# A nanobody against a phage head-tail adaptor

The nanobody covers a face of β-strands on a head-tail adaptor from unclassified Caudoviricetes, along with a neighbouring helix and several loops. On this surface, leucine, isoleucine and valine lie among threonines and charged side chains.

Target sequence: MQHKITAGQLTEYVVIKEGFNVPDENGEIGGERKVFDARADVLVRSGGELAQYGTVVTSEVITALMWYDKRAKNSMYIEWDGKVYRIEHVRPDSQKRSMIITAEIERDD

Starting nanobody: QVQLVESGGGLVQAGGSLRLSCAASGFTFNDRDMYWYRQAPGKEREWVAAIFPLFGITEYADSVKGRFTISRDNAKNTVYLQMNSLKPEDTAVYYCYVFLGRKYWGQGTQVTVSA

Computed backbone of the complex, before any changes:
């Protein structure tokens, strides 16, 4: 079964970033580096669905459909709409034209 | 409480077919991405199939593509794995999986394919 992405489907802007342990120009380790950006179709799952079943409501999960980019890895982050999400899966299609990224909201508080 | 219960495993001869079921409860099943994994003795657990309902996409590992079909029935809160043209290499415990901010696994169902 194959699917095709259409240009009109990918309306959201996302940035794929990595946290890194490489020193910057001052020898400091840490921070995030942009790997690439992309247009995506982003679907949001809120903790509200889990709360109605008595589950702890601490997570927001997104699924983003975009053009395939081999640089995307599970260890990275996806930034969307001013929020940062930790990538759980990168799932390319079999022809490596598109991929789906599943990610969970990164908590920094 | 999130629960995933697999069924439909068993012993089958090579070339045969089985249909696995995963009954889901404790979360909103409609439009939720769902996955099948498997683990053979002495091997790492490996991804087999995924269904992404809101995108209308199914994807498969290369080793099962063309032989296995993932599907779902929203009325029964159930995801299926139709396995055709089974090979001894498909022998494994098959697990249903969902990610809801935490990883949830079923107990698994054994599939054994004899030569």
């Amino acid at each position: 079964m194959q699917h095709k992405i259409t240009a009109g489907q990918l309306t959201e802007y996302v940035v794929i970033k990595e946290g890194f342990n490489v020193p910057d120009e001052n020898g400091e380790i840490g921070g995030e580096r942009k790997v690439f950006d992309a247009r995506a179709d982003v679907l949001v799952r809120s903790g509200g669905e889990l709360a109605q079943y008595g589950t702890v409501v601490t997570s927001e999960v997104i699924t983003a459909l975009m053009w395939y980019d081999k640089r995307a890895k599970n260890s990275m982050y996806i930034e969307w709409d001013g929020k940062v999400y930790r990538i759980e899966h990168v799932r390319p299609d079999s022809q490596k034209r598109s991929m789906i990224i599943t990610a969970e909201i990164e908590r920094d508080d | 409480q999130v629960q995933l219960v697999e069924s439909g495993g068993g012993l089958v001869q090579a070339g045969g077919s089985l249909r696995l079921s995963c009954a889901a409860s404790g979360f909103t099943f409609n439009d939720r991405d769902m996955y099948w994994y498997r683990q053979a003795p002495g091997k790492e657990r490996e991804w087999v199939a995924a269904i992404f309902p809101l995108f209308g996409i199914t994807e498969y590992a290369d080793s099962v593509k063309g032989r296995f079909t993932i599907s779902r029935d929203n009325a029964k809160n159930t995801v299926y794995l139709q396995m055709n043209s089974l090979k001894p290499e498909d022998t494994a415990v098959y697990y249903c999986y969902v990610f809801l901010g935490r990883k949830y696994w079923g107990q698994g169902t054994q599939v054994t394919v004899s030569a």

Numbering is sequential along each chain, with no antibody scheme applied. The binder's CDR2 lies over target Leu43, Leu65 and Ile100, CDR1 reaches target Arg45 and Glu49, and CDR3 meets target Glu88 and His89. All structures and changes in binding described here are computed, and none is measured. Each trial makes substitutions in the binder and is compared with the baseline, the best design so far.

## CDR2 and the strand face

Trial 1 changes phenylalanine 55 to isoleucine and tyrosine 97 to aspartate, and comes out far behind in the prediction. In the baseline, Phe55 rests against target Asp41, Leu43, Thr63, Leu65 and Ile100, while Tyr97 in CDR3 touches and hydrogen-bonds to target His89. The variant has no reliable placement on the target, and the loss of either ring could be responsible.

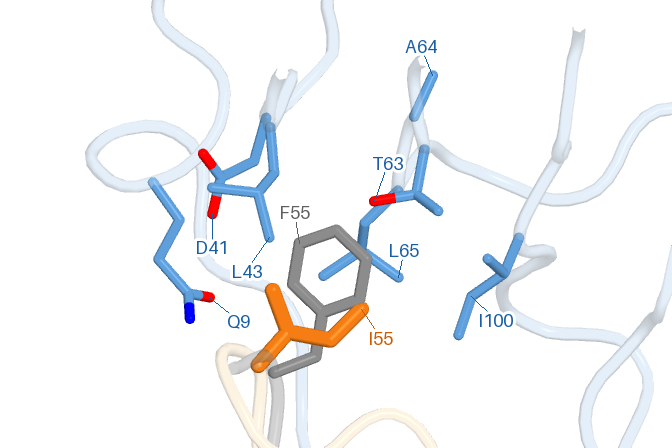
Phenylalanine 55 to isoleucine, with the old side chain gray, the new one orange, and target residues including Leu43, Leu65 and Ile100 blue. These views use one predicted model apiece and draw its polar contacts as dashes; the discussion ignores those that don't recur across predictions.

Trial 2 pairs phenylalanine 52 to tyrosine with phenylalanine 55 to leucine. The pair is expected to reduce affinity sharply. Phe52 lies against target Arg91 and shares target Ile100 with Phe55. No dependable complex emerges, so the effect of the added hydroxyl cannot be separated from that of the missing ring.

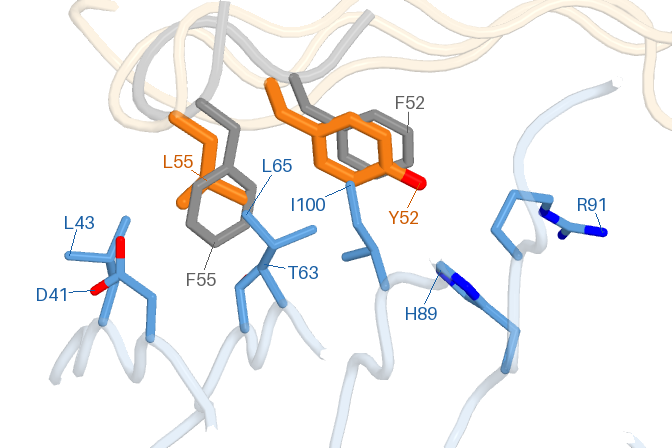
Phenylalanine 52 to tyrosine and phenylalanine 55 to leucine, with target Leu43, Arg91 and Ile100.

Trial 3, glycine 56 to arginine, comes out ahead in the prediction. Gly56 has no consistent partner, and the arginine only grazes target His3. Elsewhere, hydrogen bonds appear from the binder's Phe27 backbone to target Tyr53 and from its Tyr35 to target Thr102, so the benefit may reflect a shift in how the nanobody sits. Arg56 joins the baseline.

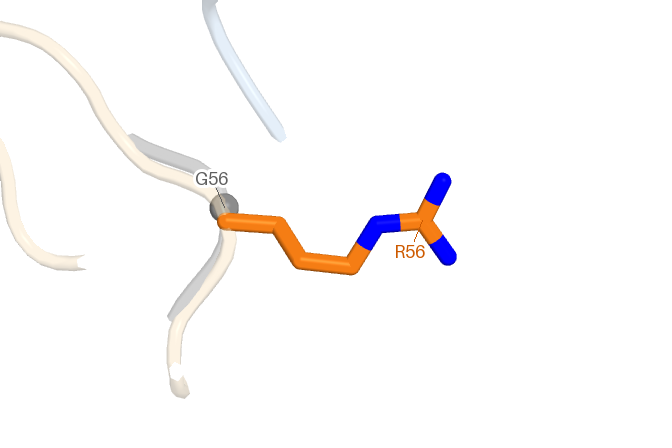
Glycine 56 to arginine, with no target residue near enough to be drawn.

## Around target Glu88 and Asp93

Trial 4 takes lysine 103 to tyrosine and is expected to reduce affinity. Lys103 in CDR3 forms a salt bridge with target Glu88. Tyrosine lies against that glutamate and hydrogen-bonds to it, but a neutral partner apparently does not replace the charge. The bond from binder Phe27 to target Tyr53 also disappears, and the baseline keeps its lysine.

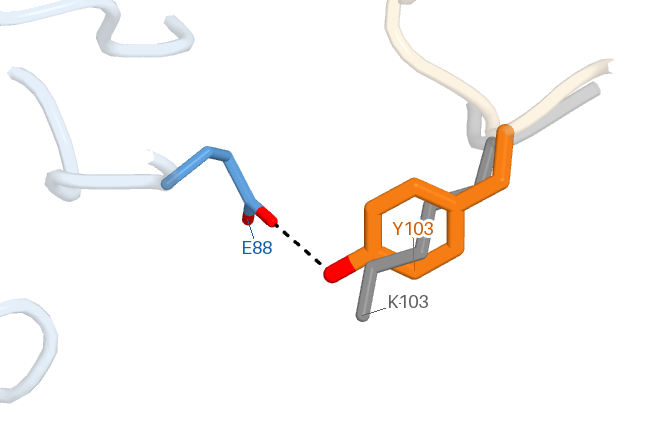
Lysine 103 to tyrosine, beside target Glu88.

In trial 5, glutamate 59 to asparagine puts the design far behind in the prediction. Glu59 in CDR2 sits against target Asp93, despite their like charges, and hydrogen-bonds to the backbone of target Ser94. The shorter asparagine would remove the repulsion but might not reach that backbone. This remains an inference, because the variant's position is uncertain.

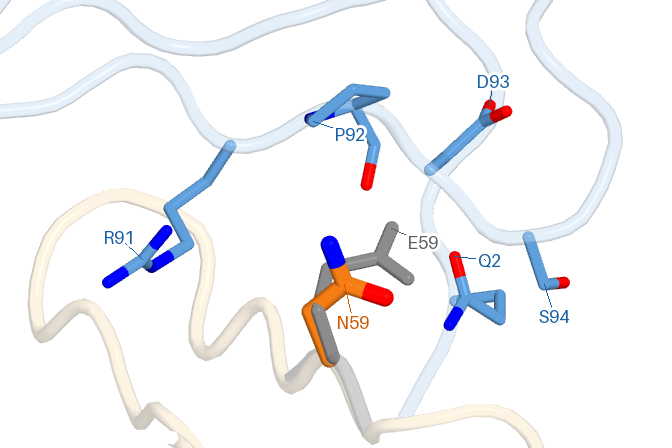
Glutamate 59 to asparagine, overlaid on the baseline's pose, near target Gln2, Asp93 and Ser94.

## CDR1 and CDR3

Trial 6 combines phenylalanine 27 to leucine with tyrosine 35 to lysine, and a large reduction in affinity is expected. In the baseline's CDR1, Phe27 bonds to target Tyr53 through its backbone, which leucine could in principle also do. Tyr35 leans on target His89 and hydrogen-bonds to target Thr102. Lysine may suit that site poorly, but the variant yields no trustworthy complex and neither substitution is isolated.

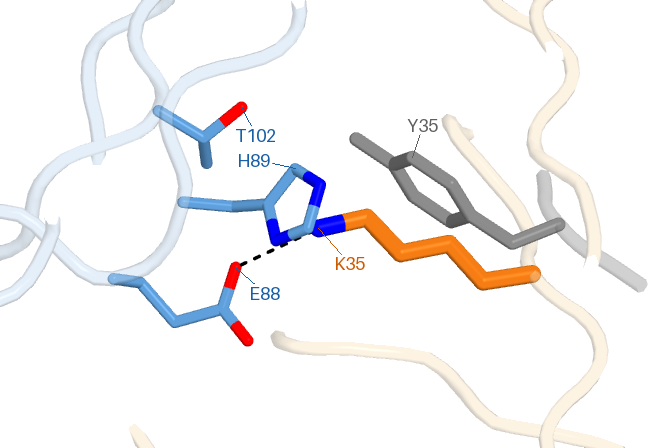
Tyrosine 35 to lysine, with target Glu88, His89 and Thr102.

Trial 7 changes glycine 26 to leucine and phenylalanine 99 to tryptophan. It comes out far behind in the prediction. Gly26 in CDR1 only brushes target Tyr53, whereas Phe99 in CDR3 fits against target Val61, Glu88 and Glu104. Both replacements add bulk, so crowding is plausible, though no settled arrangement is available to confirm it.

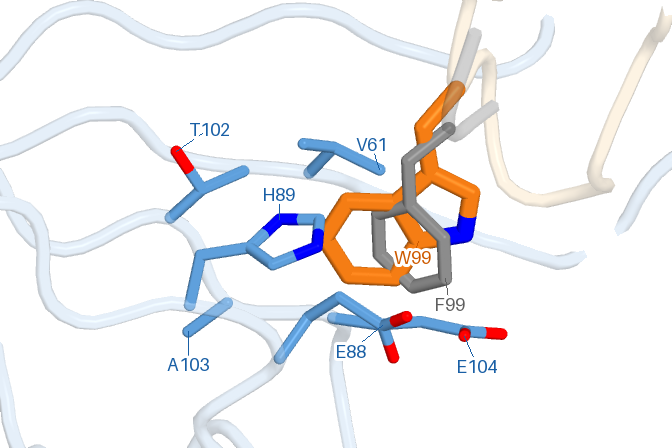
Phenylalanine 99 to tryptophan, among target Val61, Glu88 and Glu104.

## The strands around target Thr63 and Val61

Trial 8 makes a single substitution, phenylalanine 55 to leucine, which is expected to reduce affinity greatly. The baseline's ring spans the target patch from Asp41 and Leu43 to Leu65 and Ile100, and with leucine the nanobody cannot be placed reliably. Hydrophobicity alone seems insufficient here, and the breadth of a flat ring probably matters.

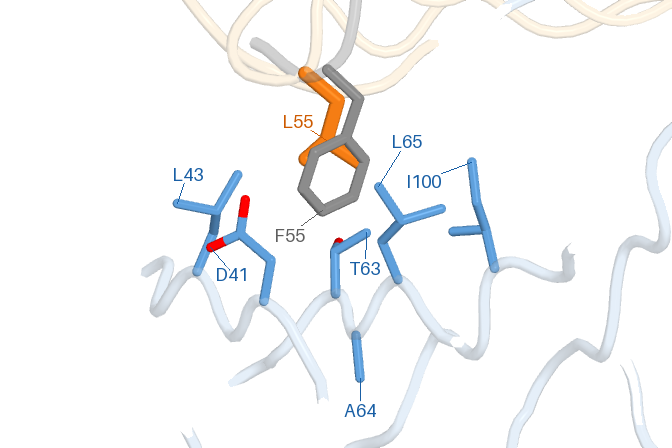
Phenylalanine 55 to leucine, with target Leu43, Thr63, Leu65 and Ile100.

Trial 9, phenylalanine 55 to proline, lands far behind in the prediction. No convincing bound arrangement remains. Proline removes the aromatic surface from the same patch and restricts the backbone, which may also distort CDR2.

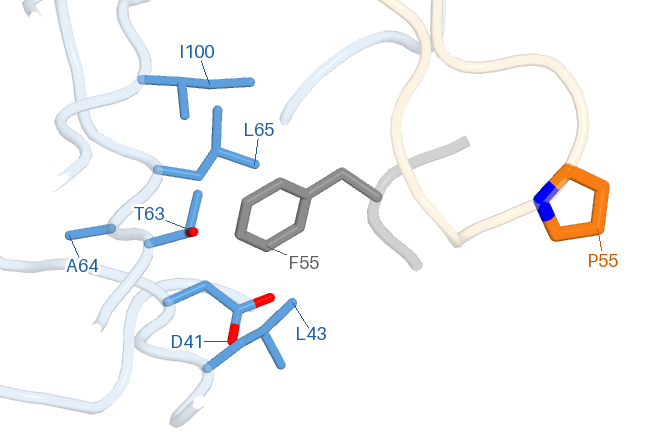
Phenylalanine 55 to proline, overlaid on the baseline's pose, near target Leu43, Thr63 and Leu65.

Trial 10 changes phenylalanine 99 to lysine, and affinity is expected to fall steeply. A positive charge might seem suited to target Glu88 and Glu104, yet the variant finds no well-defined position. The ring's fit against those side chains and target Val61 is probably worth more than a possible salt bridge.

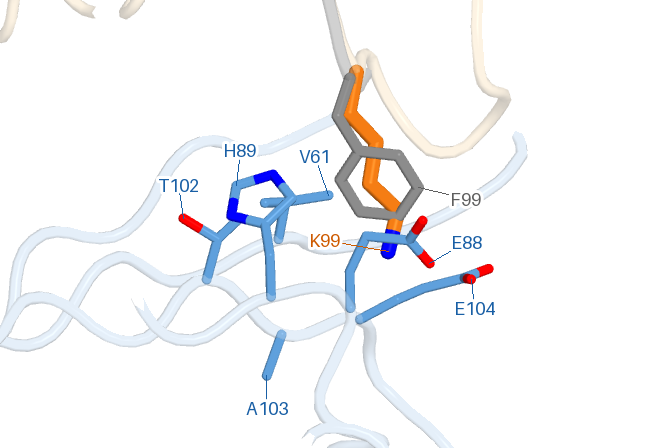
Phenylalanine 99 to lysine, overlaid on the baseline's pose, with target Val61, Glu88 and Glu104.

Trial 11 joins leucine 54 to tyrosine with phenylalanine 55 to valine and comes out far behind in the prediction. Leu54 in CDR2 touches target Leu43 and Arg45 in the baseline, and the variant's contacts cannot be assigned. Given trials 8 and 9, losing the ring at 55 could be enough, leaving the effect of Tyr54 unknown.

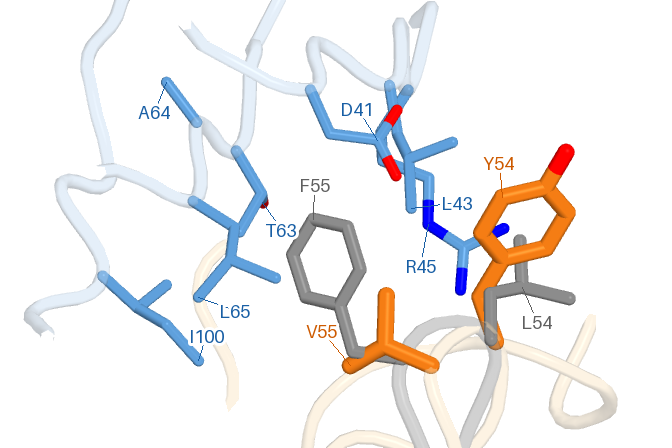
Leucine 54 to tyrosine and phenylalanine 55 to valine, overlaid on the baseline's pose, near target Leu43, Arg45 and Leu65.

Trial 12 pairs phenylalanine 55 to tyrosine with arginine 102 to methionine. Together they are expected to enhance affinity. Tyr55 keeps the ring's contacts and adds hydrogen bonds to the backbones of target Asp41, Thr63 and Leu65, and to the Thr63 side chain. Bonds from binder Asp33 to target Thr63 and binder Tyr35 to target Thr102 are lost. Position 102 in CDR3 has no lasting contact before or after, so Tyr55 is the likelier contributor, although it is not tested alone. Both substitutions enter the baseline.

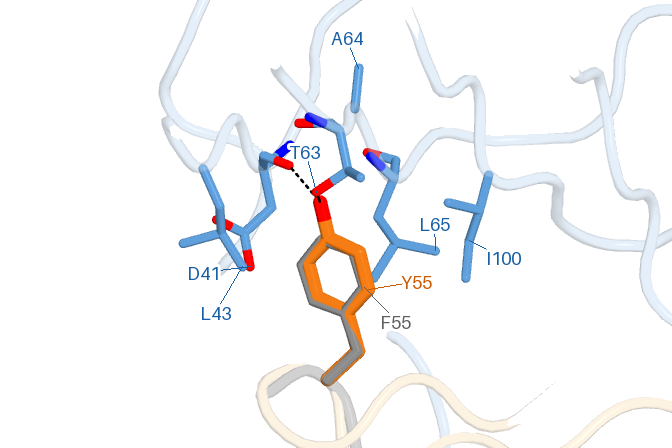
Phenylalanine 55 to tyrosine, with target Asp41, Thr63 and Leu65.

In trial 13, phenylalanine 52 to isoleucine and phenylalanine 99 to leucine leave the design far behind in the prediction. Phe52 covers target Arg91 and Ile100, and Phe99 now meets target His89 and Thr102 as well as its earlier partners. Smaller aliphatic groups may underfill either site, but the modelled complex is too uncertain to say which.

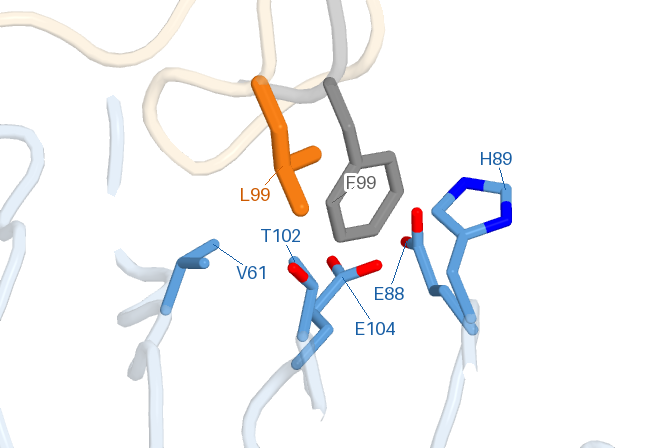
Phenylalanine 99 to leucine, with target Val61, His89 and Thr102.

Trial 14, tyrosine 55 to aspartate, is expected to reduce affinity severely. Tyrosine's packing and hydrogen bonds give way to a poorly defined complex. Aspartate probably cannot cover the target's leucines, and it would bring negative charge near target Asp41.

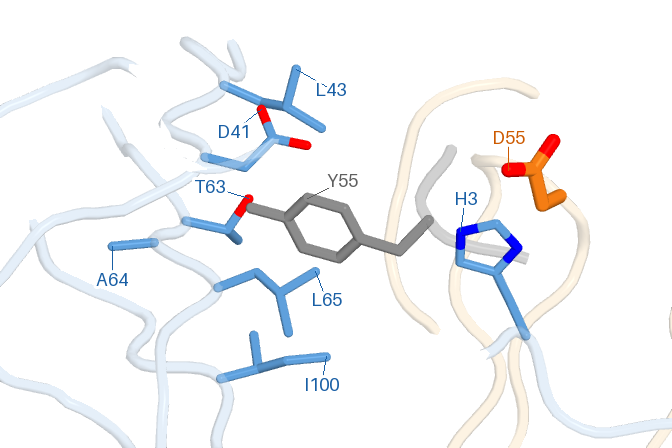
Tyrosine 55 to aspartate, overlaid on the baseline's pose, near target Asp41, Leu43 and Leu65.

## Across the three binding loops

Trial 15 changes threonine 58 to isoleucine and lysine 103 to arginine, and comes out ahead in the prediction. Thr58 in CDR2 scarcely reaches target Gln2, whereas Ile58 hydrogen-bonds to it through the binder's backbone. Arg103 preserves the salt bridge to target Glu88 and also rests against that residue, as its broad guanidinium group allows. Either substitution may contribute, and both are carried forward.

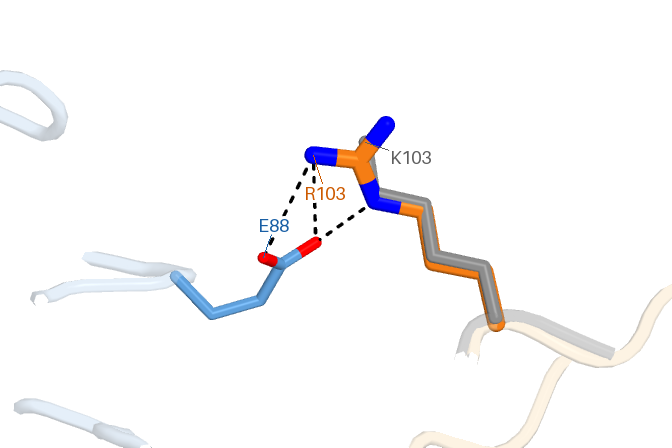
Lysine 103 to arginine, beside target Glu88.

Trial 16 takes glycine 101 to glutamate and comes out behind in the prediction. Gly101 in CDR3 lightly touches target Ser59, Val61 and Glu104, while glutamate settles against target Leu50. That new contact does not explain the result. Repulsion from target Glu104 or reduced loop flexibility might.

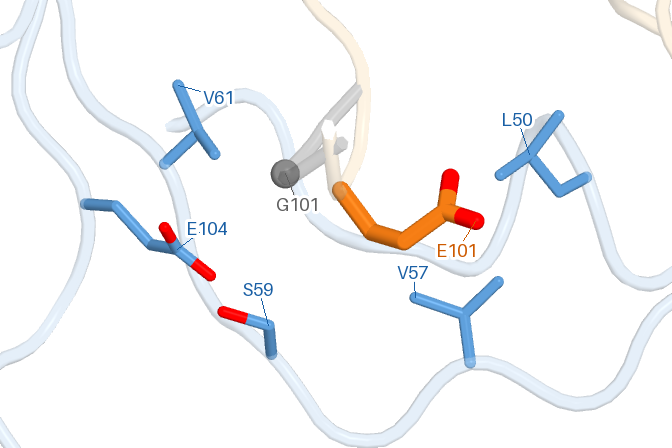
Glycine 101 to glutamate, with target Leu50, Ser59, Val61 and Glu104.

Trial 17 combines tyrosine 35 to lysine with tyrosine 55 to lysine, which is expected to reduce affinity by a wide margin. The binder gives up one ring against target His89 and another on the target's Leu43 and Leu65 patch, and no secure placement results. Flexible, charged chains probably replace these rings poorly, though their separate effects are unknown.

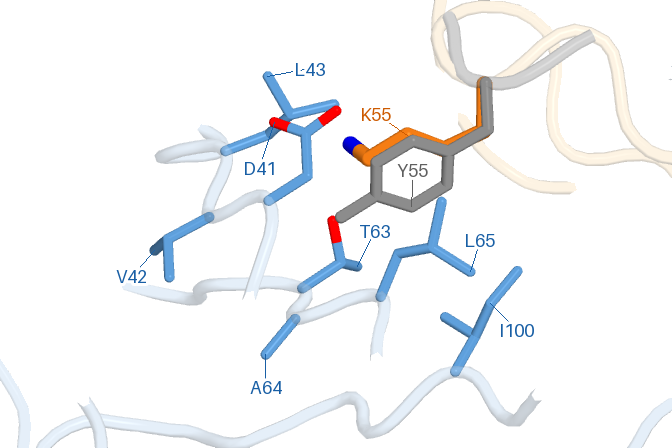
Tyrosine 55 to lysine, overlaid on the baseline's pose, near target Asp41, Leu43 and Leu65.

## The whole interface

The best design is the one from trial 15, carrying Tyr55, Arg56, Ile58, Met102 and Arg103. It comes out far ahead of the starting nanobody in the prediction, and its interface is modelled with moderate confidence.

Final nanobody: QVQLVESGGGLVQAGGSLRLSCAASGFTFNDRDMYWYRQAPGKEREWVAAIFPLYRIIEYADSVKGRFTISRDNAKNTVYLQMNSLKPEDTAVYYCYVFLGMRYWGQGTQVTVSA

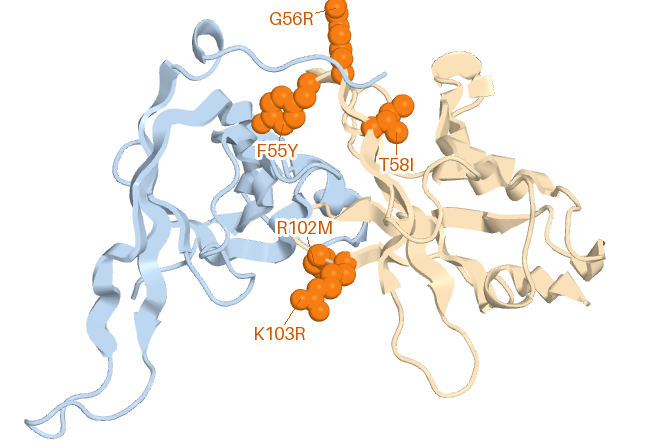
The final complex, with the target pale blue, the binder pale orange, and side chains that differ from the start as orange spheres.

The predictions favor aromatic rings on the target's strands. At binder position 55, they prefer a ring over the Leu43 and Leu65 patch, with tyrosine also able to bond to the target backbone. At 99, they favor phenylalanine against target Val61. Binder Tyr35, Phe52 and Tyr97 look worth keeping, although they are changed only in combination.

Around these rings, the predictions favor a positive side chain at binder position 103 for target Glu88, glutamate at 59 for the target's Ser94 backbone, arginine over glycine at 56, and glycine over glutamate at 101. They argue against aliphatic or charged replacements for the interface rings, even where a nearby opposite charge seems to invite one.